Q: The target is a DUF4177 domain-containing protein from Roseobacteraceae, and the starting design is a 90-residue minibinder.

Target: MKMFEHEVLTFDVGSRKGAAEMENTLREWGAMGWEVVSAVPHNAKPQGFLVFMKRETIKGHDASEEAA

Starting design: DEELERKFKNFLRIIKSDYRDLVRRIKRAKSEEDAKEYLKKGRERMLEAFNFFKSRGYVKEDQFTEEDIDKLIEKLSKLKEEVFKEREKS

Co-folded model of the target and the binder:
Amino acid sequence: MKMFEHEVLTFDVGSRKGAAEMENTLREWGAMGWEVVSAVPHNAKPQGFLVFMKRETIKGHDASEEAA
Amino acid sequence: DEELERKFKNFLRIIKSDYRDLVRRIKRAKSEEDAKEYLKKGRERMLEAFNFFKSRGYVKEDQFTEEDIDKLIEKLSKLKEEVFKEREKS
């Protein structure tokens, strides 16, 4: 049974700088093993997004099998 | 500069997520040996993030060091001791 941790990132993409920040942040989180589940418009920010991220939780005995 | 500050905050957010994951794993661990393994792997995960961001220049030595990771792991080790000490009383 796989178990996941989740984080919700908030981005403001109302500028070229903000959009670049979102792209770079997602790339860095991806390098740490986080996957985008979905992105939705932020209901309190007109050009904002909530991005739902997941990553498999730390495994005990079986973690070495997946290291390859 | 402002971009570097955002990079550092992103790194801290990832470390905080690692910490929260470990808290949950320790509290739900079936045994103290499992919790010790989670701490070992969690420390390695935090180090991986630290080395990644440090190598890119996003984390400076006056902002965060490996010693800060060791302090976080020490706090979690004390939590582990509390969790399993309490289970023995029950």

How does the design sit on the target?

A: Every structure and binding outcome here is a computed prediction, not a measurement. On the binder's first helix, I14 rests against target W29 and M32, R13 and R20 form salt bridges with target E7, and D18 pairs with target R55. On the second helix, F52 and F53 lie against the target helix bearing E28, A31 and M32, while Y38, K41 and R45 meet the target loop around I58.

Q: Trial 1 makes the binder substitutions K7F/Y38K. What happens?

A: K7 forms a salt bridge with target E28, and Y38 lies against target K59 and G60. Predicted affinity is lower, so the start remains the incumbent, the best design so far. F7 touches target N24 and E28, and K38 pairs with target E65. These gains may not repay the lost E28 bridge and lost hydrogen bonds to the target loop.

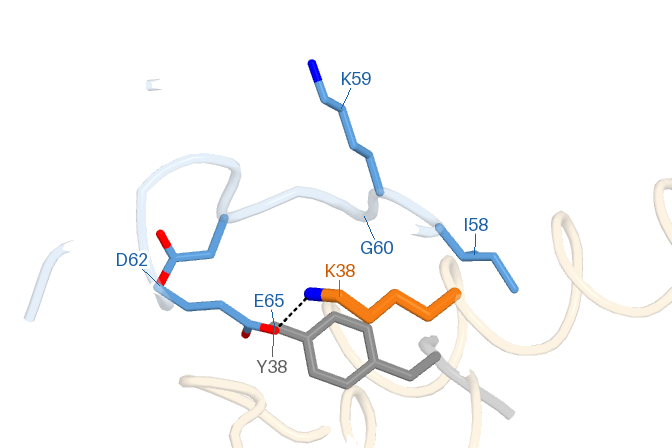
Y38K near target K59, G60 and E65, with the old side chain gray, the new one orange and target residues blue. Throughout, dashed lines are the polar contacts of just the one model drawn; the text goes by what most predictions agree on, which may be fewer bonds.

Q: What about F52Y in trial 2?

A: F52 covers target A31 and M32. Predicted affinity is about the same, and the incumbent stays. Tyrosine covers the same residues, suggesting that its hydroxyl adds little.

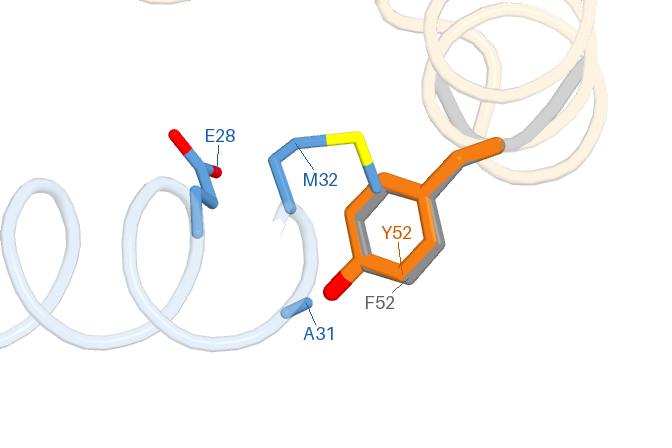
F52Y beside target A31 and M32.

Q: And trial 3, R6Q/K41E?

A: R6 pairs with target E21, while K41 touches target I58 and hydrogen-bonds to the backbone of target K59 and G60. The pair is expected to hurt and is dropped. Both new residues keep the packing but lose the polar interactions, and either loss could be responsible.

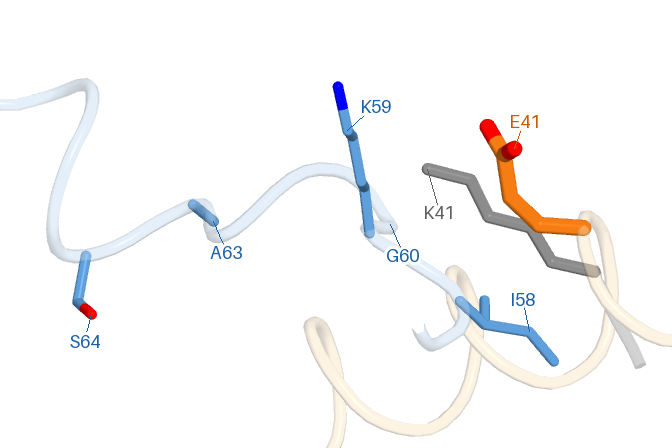
K41E beside target I58, K59 and G60.

Q: How does D21P fare in trial 4?

A: D21, on the first helix, sits against target E5, placing negative charges close together. The variant is more likely to bind, by the model, and becomes the incumbent. Proline still touches E5 but is uncharged, so relief from repulsion probably outweighs its usual cost in a helix.

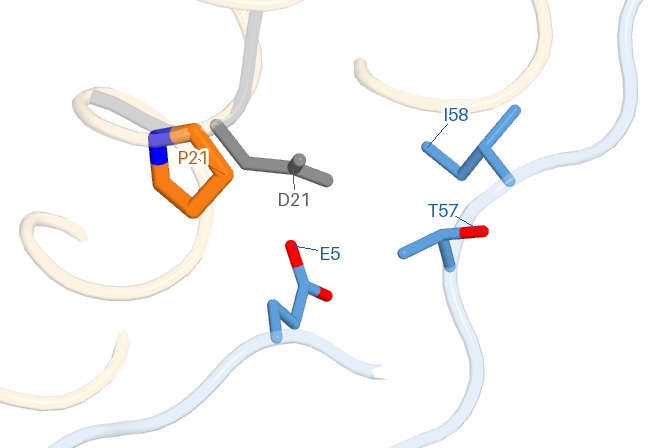
D21P near target E5 and I58.

Q: With P21 carried forward, what does R13E do in trial 5?

A: R13 pairs with target E7, hydrogen-bonds to the backbone of target V8 and leans on target W29. Predicted affinity hardly moves, and R13 is kept. Glutamate only grazes W29, and the contacts do not explain why losing so much costs so little.

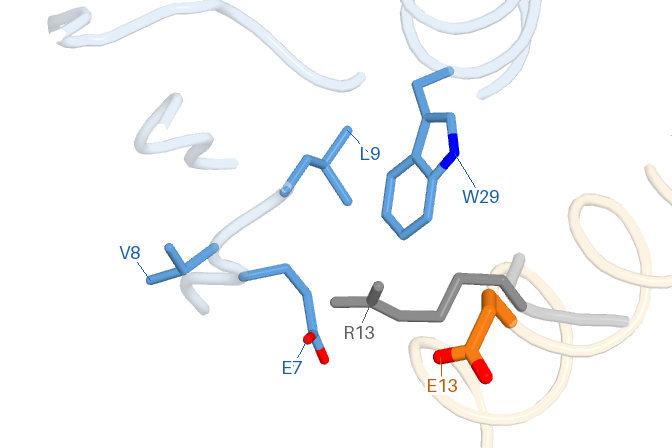
R13E with target E7, V8 and W29.

Q: Trial 6 is F53N. How does it compare?

A: F53 lies against target E28. The calculation strongly disfavors the substitution, and it is discarded. No reliable bound arrangement emerges. The large ring may support the interface or the binder's own fold in a way a small polar group cannot.

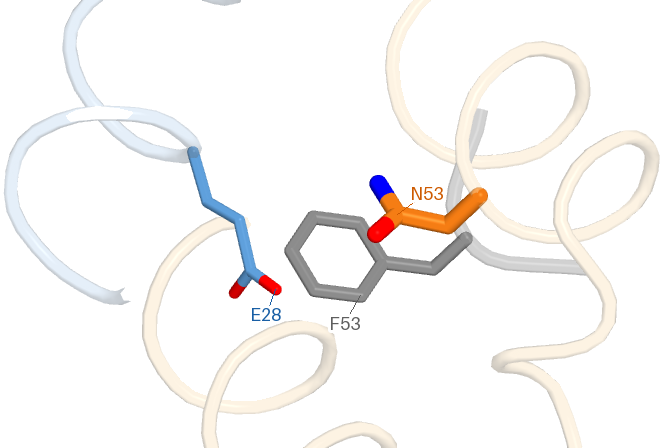
F53N beside target E28.

Q: What of N10Q/F53L in trial 7?

A: N10, on the first helix, hydrogen-bonds to target E28 and W29, and F53 also meets E28. Predicted affinity is far lower, so neither substitution stays. The binder cannot be placed with confidence. Losing the ring again is a plausible cause, though N10Q may contribute.

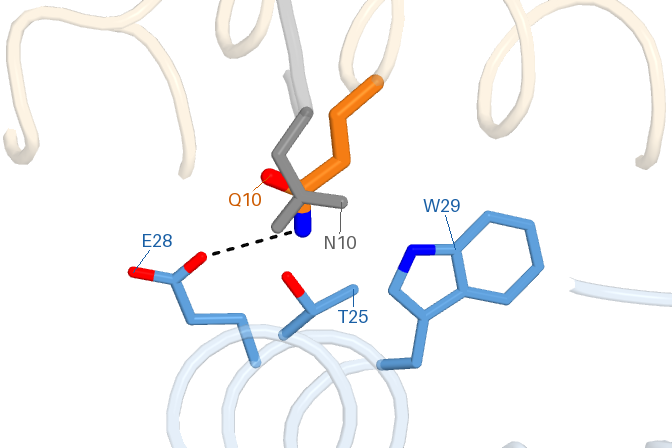
N10Q with target T25, E28 and W29.

Q: Trial 8 introduces D18P. What follows?

A: D18 makes the salt bridge to target R55. The substitution is expected to hurt greatly and is rejected. Proline makes only glancing contact with target E5, R55 and I58. The missing charge pair probably matters, and proline may also distort the helix here.

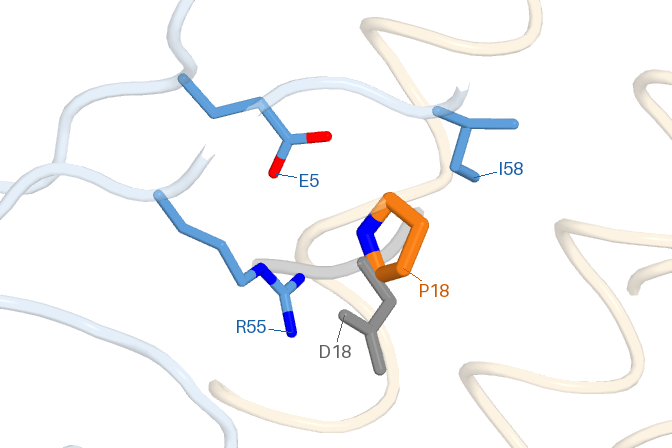
D18P near target E5, R55 and I58.

Q: And N10E/Y58M in trial 9?

A: N10 bonds to target E28 and W29, while Y58, in a binder loop, just brushes E28. This design is much less likely to bind, by the model, and the incumbent holds. Binder E10 keeps a bond to W29 and touches target T25, and M58 remains peripheral. An added negative charge near target E28 may be the problem, but neither substitution is tested alone.

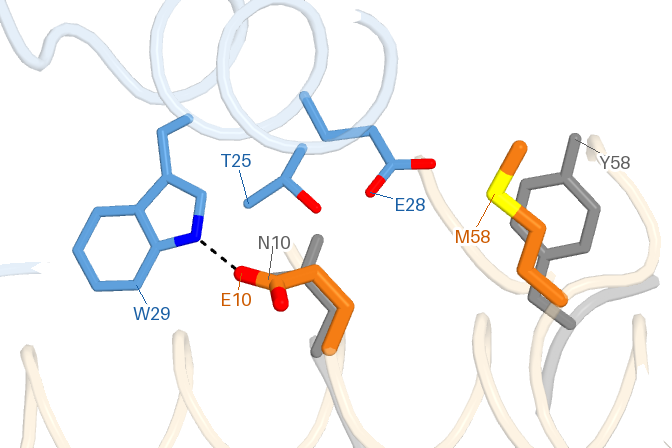
N10E/Y58M with target T25, E28 and W29.

Q: What does trial 10, E37I/A49D, show?

A: On the second helix, E37 touches target H61, and A49 scarcely reaches target M32. The pair is heavily disfavored by the calculation and set aside. I37 meets target G60 and H61, while D49 presses against M32. Putting a charge against that nonpolar side chain is plausibly costly, although E37I may share the blame.

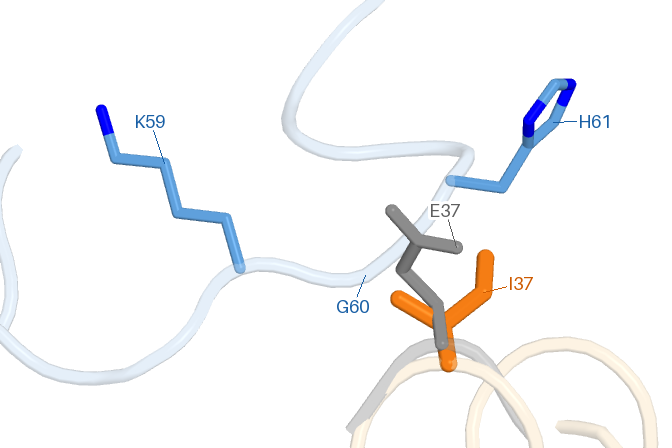
E37I beside target K59, G60 and H61.

Q: How about L22W/G42Y in trial 11?

A: L22 and G42, one on each helix, lie at the fringe of target I58. Predicted affinity falls sharply, so both are retained. The variant has no dependable placement, perhaps because the bulky rings crowd the space between the helices.

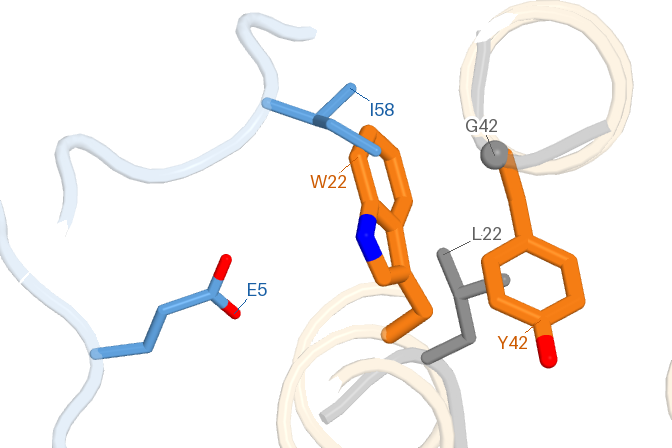
L22W/G42Y laid onto the earlier design's pose, near target E5 and I58.

Q: Trial 12 combines I14N/R45Y. What is predicted?

A: I14 sits on target W29 and M32. R45 pairs with target E5, bonds to the backbone of target E56, and lies against target I58 and the like-charged R55. Binding is far less likely, by the model, and the incumbent stands. The new contacts are uncertain, but losing either the hydrophobic patch or the arginine's network could account for the result.

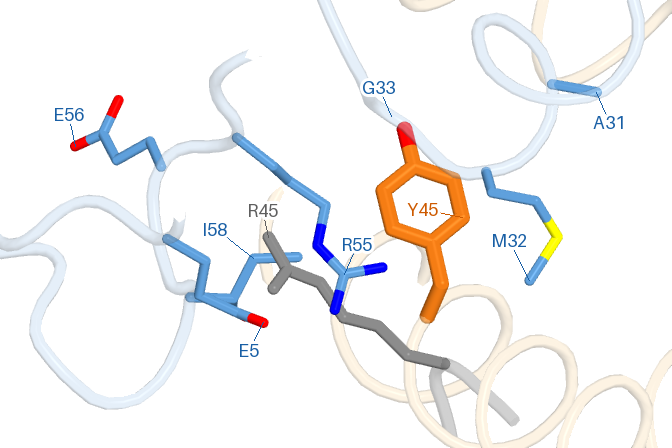
R45Y among target E5, R55, E56 and I58.

Q: And S17P in trial 13?

A: S17 nestles against target E7, W29 and W34. Proline is expected to hurt badly and is not adopted. No trustworthy complex results, possibly because proline, lacking a backbone amide hydrogen, disrupts the first helix at a closely packed spot.

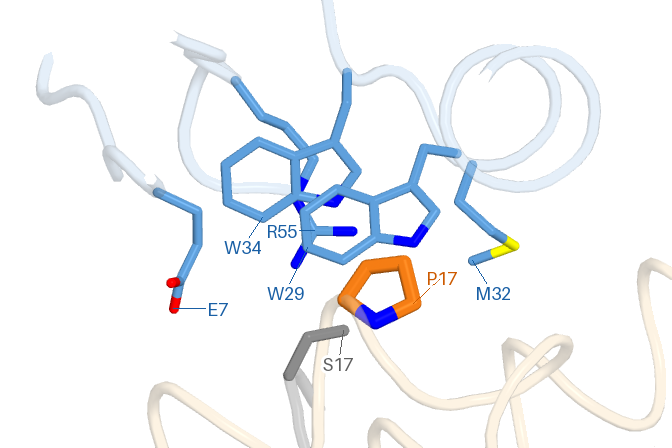
S17P with target E7, W29 and W34.

Q: What comes of D18F/R45A in trial 14?

A: D18 pairs with target R55, and R45 engages target E5, R55, E56 and I58. Predicted affinity is much lower, and the incumbent is unchanged. F18 touches R55 without a complementary charge, and A45 has no lasting target contact. The lost polar network probably outweighs a new bridge from binder R24 to target E5.

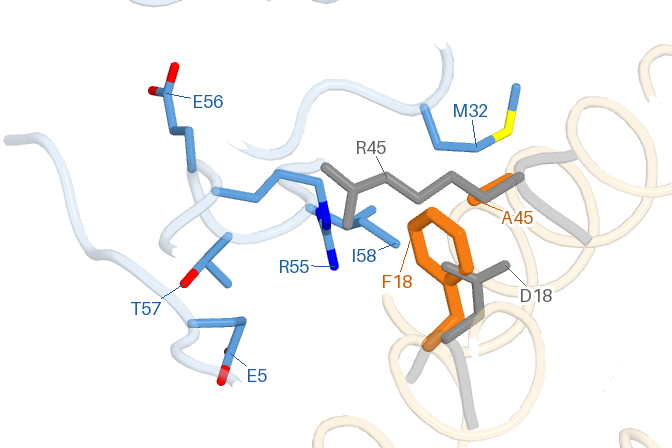
D18F/R45A near target E5, R55, E56 and I58.

Q: Trial 15 makes N10A/Y38R. How does it do?

A: N10 bonds to target E28 and W29, and Y38 rests on target G60. The calculation disfavors the pair, so it is dropped. A10 hardly reaches E28, while R38 lies along the target loop and bonds to its backbone at I58. Binder R25 loses its own bond there, and binder R45 loses its bridge to target E5, so this rearrangement may be the cost.

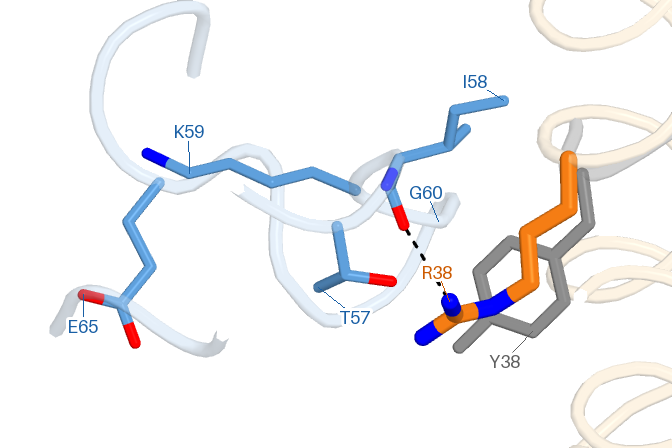
Y38R beside target I58, K59 and G60.

Q: Trial 16 makes N10T/P21N. What happens?

A: N10 bonds to target E28 and W29, and P21 touches target E5. Predicted affinity is higher, making this the new incumbent. T10 only skims target T25, E28 and W29, but N21 hydrogen-bonds to E5. Binder R6 and S17 also gain bonds to target T25 and E7, respectively. A neutral hydrogen-bond donor plausibly suits E5, though the credit cannot be divided between the substitutions.

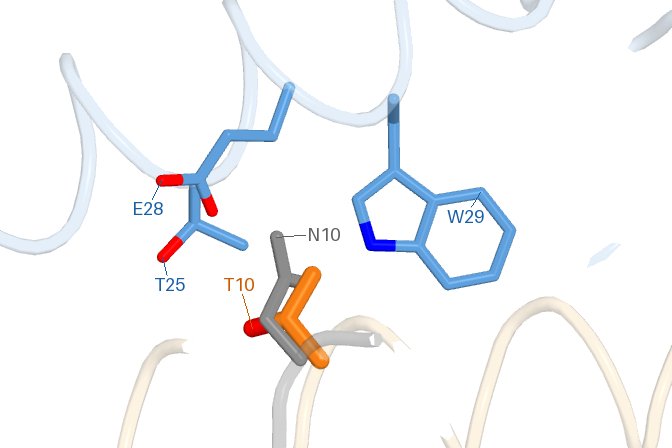
N10T with target T25, E28 and W29.

Q: Building on T10 and N21, what about R13W/I14F in trial 17?

A: R13 engages target E7, V8 and W29, and I14 contacts target W29 and M32. The pair is expected to hurt severely and is rejected. The model finds no convincing way to seat the binder. Since position 13 tolerates glutamate, added bulk at either site seems a likelier cause than losing arginine.

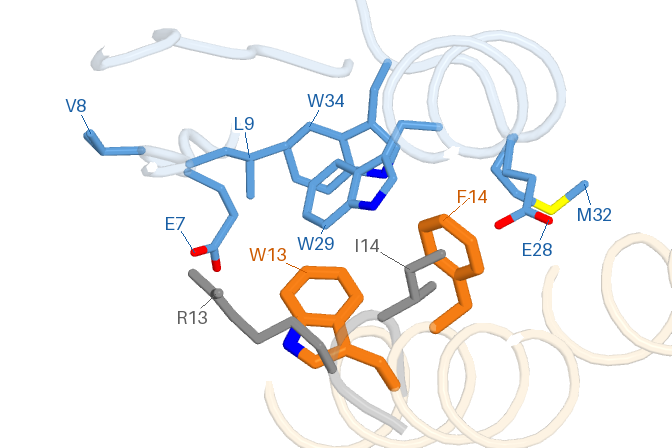
R13W/I14F near target E7, V8, W29 and M32.

Q: And E37D in trial 18?

A: E37 touches target G60 and H61 and bonds to target S64. The calculation sees little difference, so E37 stays. The shorter aspartate barely reaches the target loop, suggesting that these contacts contribute little.

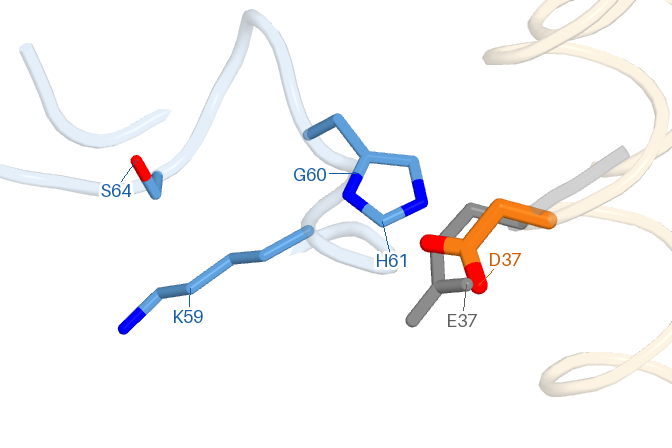
E37D near target G60, H61 and S64.

Q: How does R25Y/F52Y fare in trial 19?

A: R25, on the first helix, bonds to the backbone of target I58, and F52 covers target A31 and M32. Predicted affinity is essentially level, and the incumbent remains. Y25 bonds to target E5 and lies along target T57, I58 and K59, while Y52 keeps the old packing. The gains may simply offset contacts lost along the target loop.

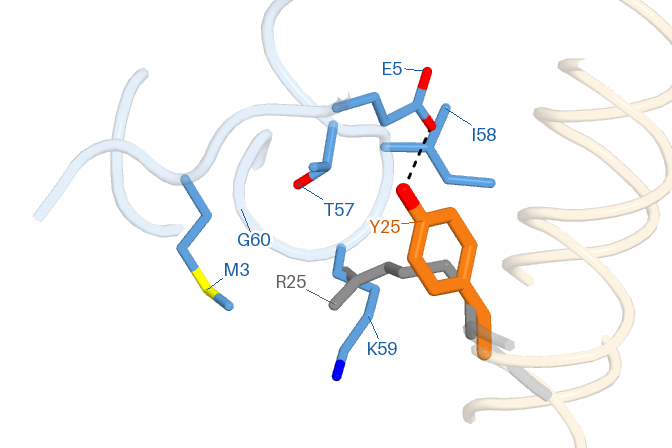
R25Y with target E5, T57, I58 and K59.

Q: Which design is best overall?

A: The design from trial 16, which differs from the start by N10T/D21N. Its predicted affinity is far higher than the start's, and its interface is modelled with confidence.

Final design: DEELERKFKTFLRIIKSDYRNLVRRIKRAKSEEDAKEYLKKGRERMLEAFNFFKSRGYVKEDQFTEEDIDKLIEKLSKLKEEVFKEREKS

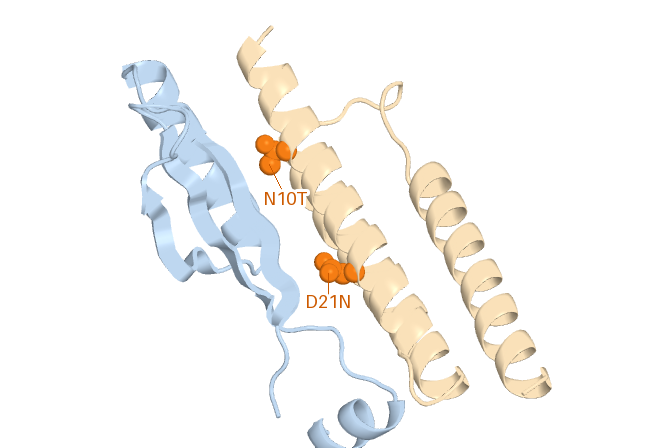
The final complex, with the target pale blue, the binder pale orange and the N10T/D21N side chains as orange spheres.

Q: What does this target want from a binder?

A: The predictions favor an uncharged residue at binder position 21, facing target E5, with asparagine there and threonine at 10 the best combination tried. Single substitutions support keeping aromatic F53 against target E28, acidic D18 opposite target R55, and small S17 beside target E7, although proline's backbone effects cloud the latter two. Paired substitutions suggest, less firmly, keeping hydrophobic I14 on target W29 and M32, and R45 reaching target E5 and E56.

The binder tolerates R13E, E37D and F52Y with no predicted gain. The calculation disfavors proline at binder positions 17 and 18. It also disfavors paired changes that put acids at 10, 41 or 49, positive charge at 38, or bulky rings at 13 and 14 or at 22 and 42.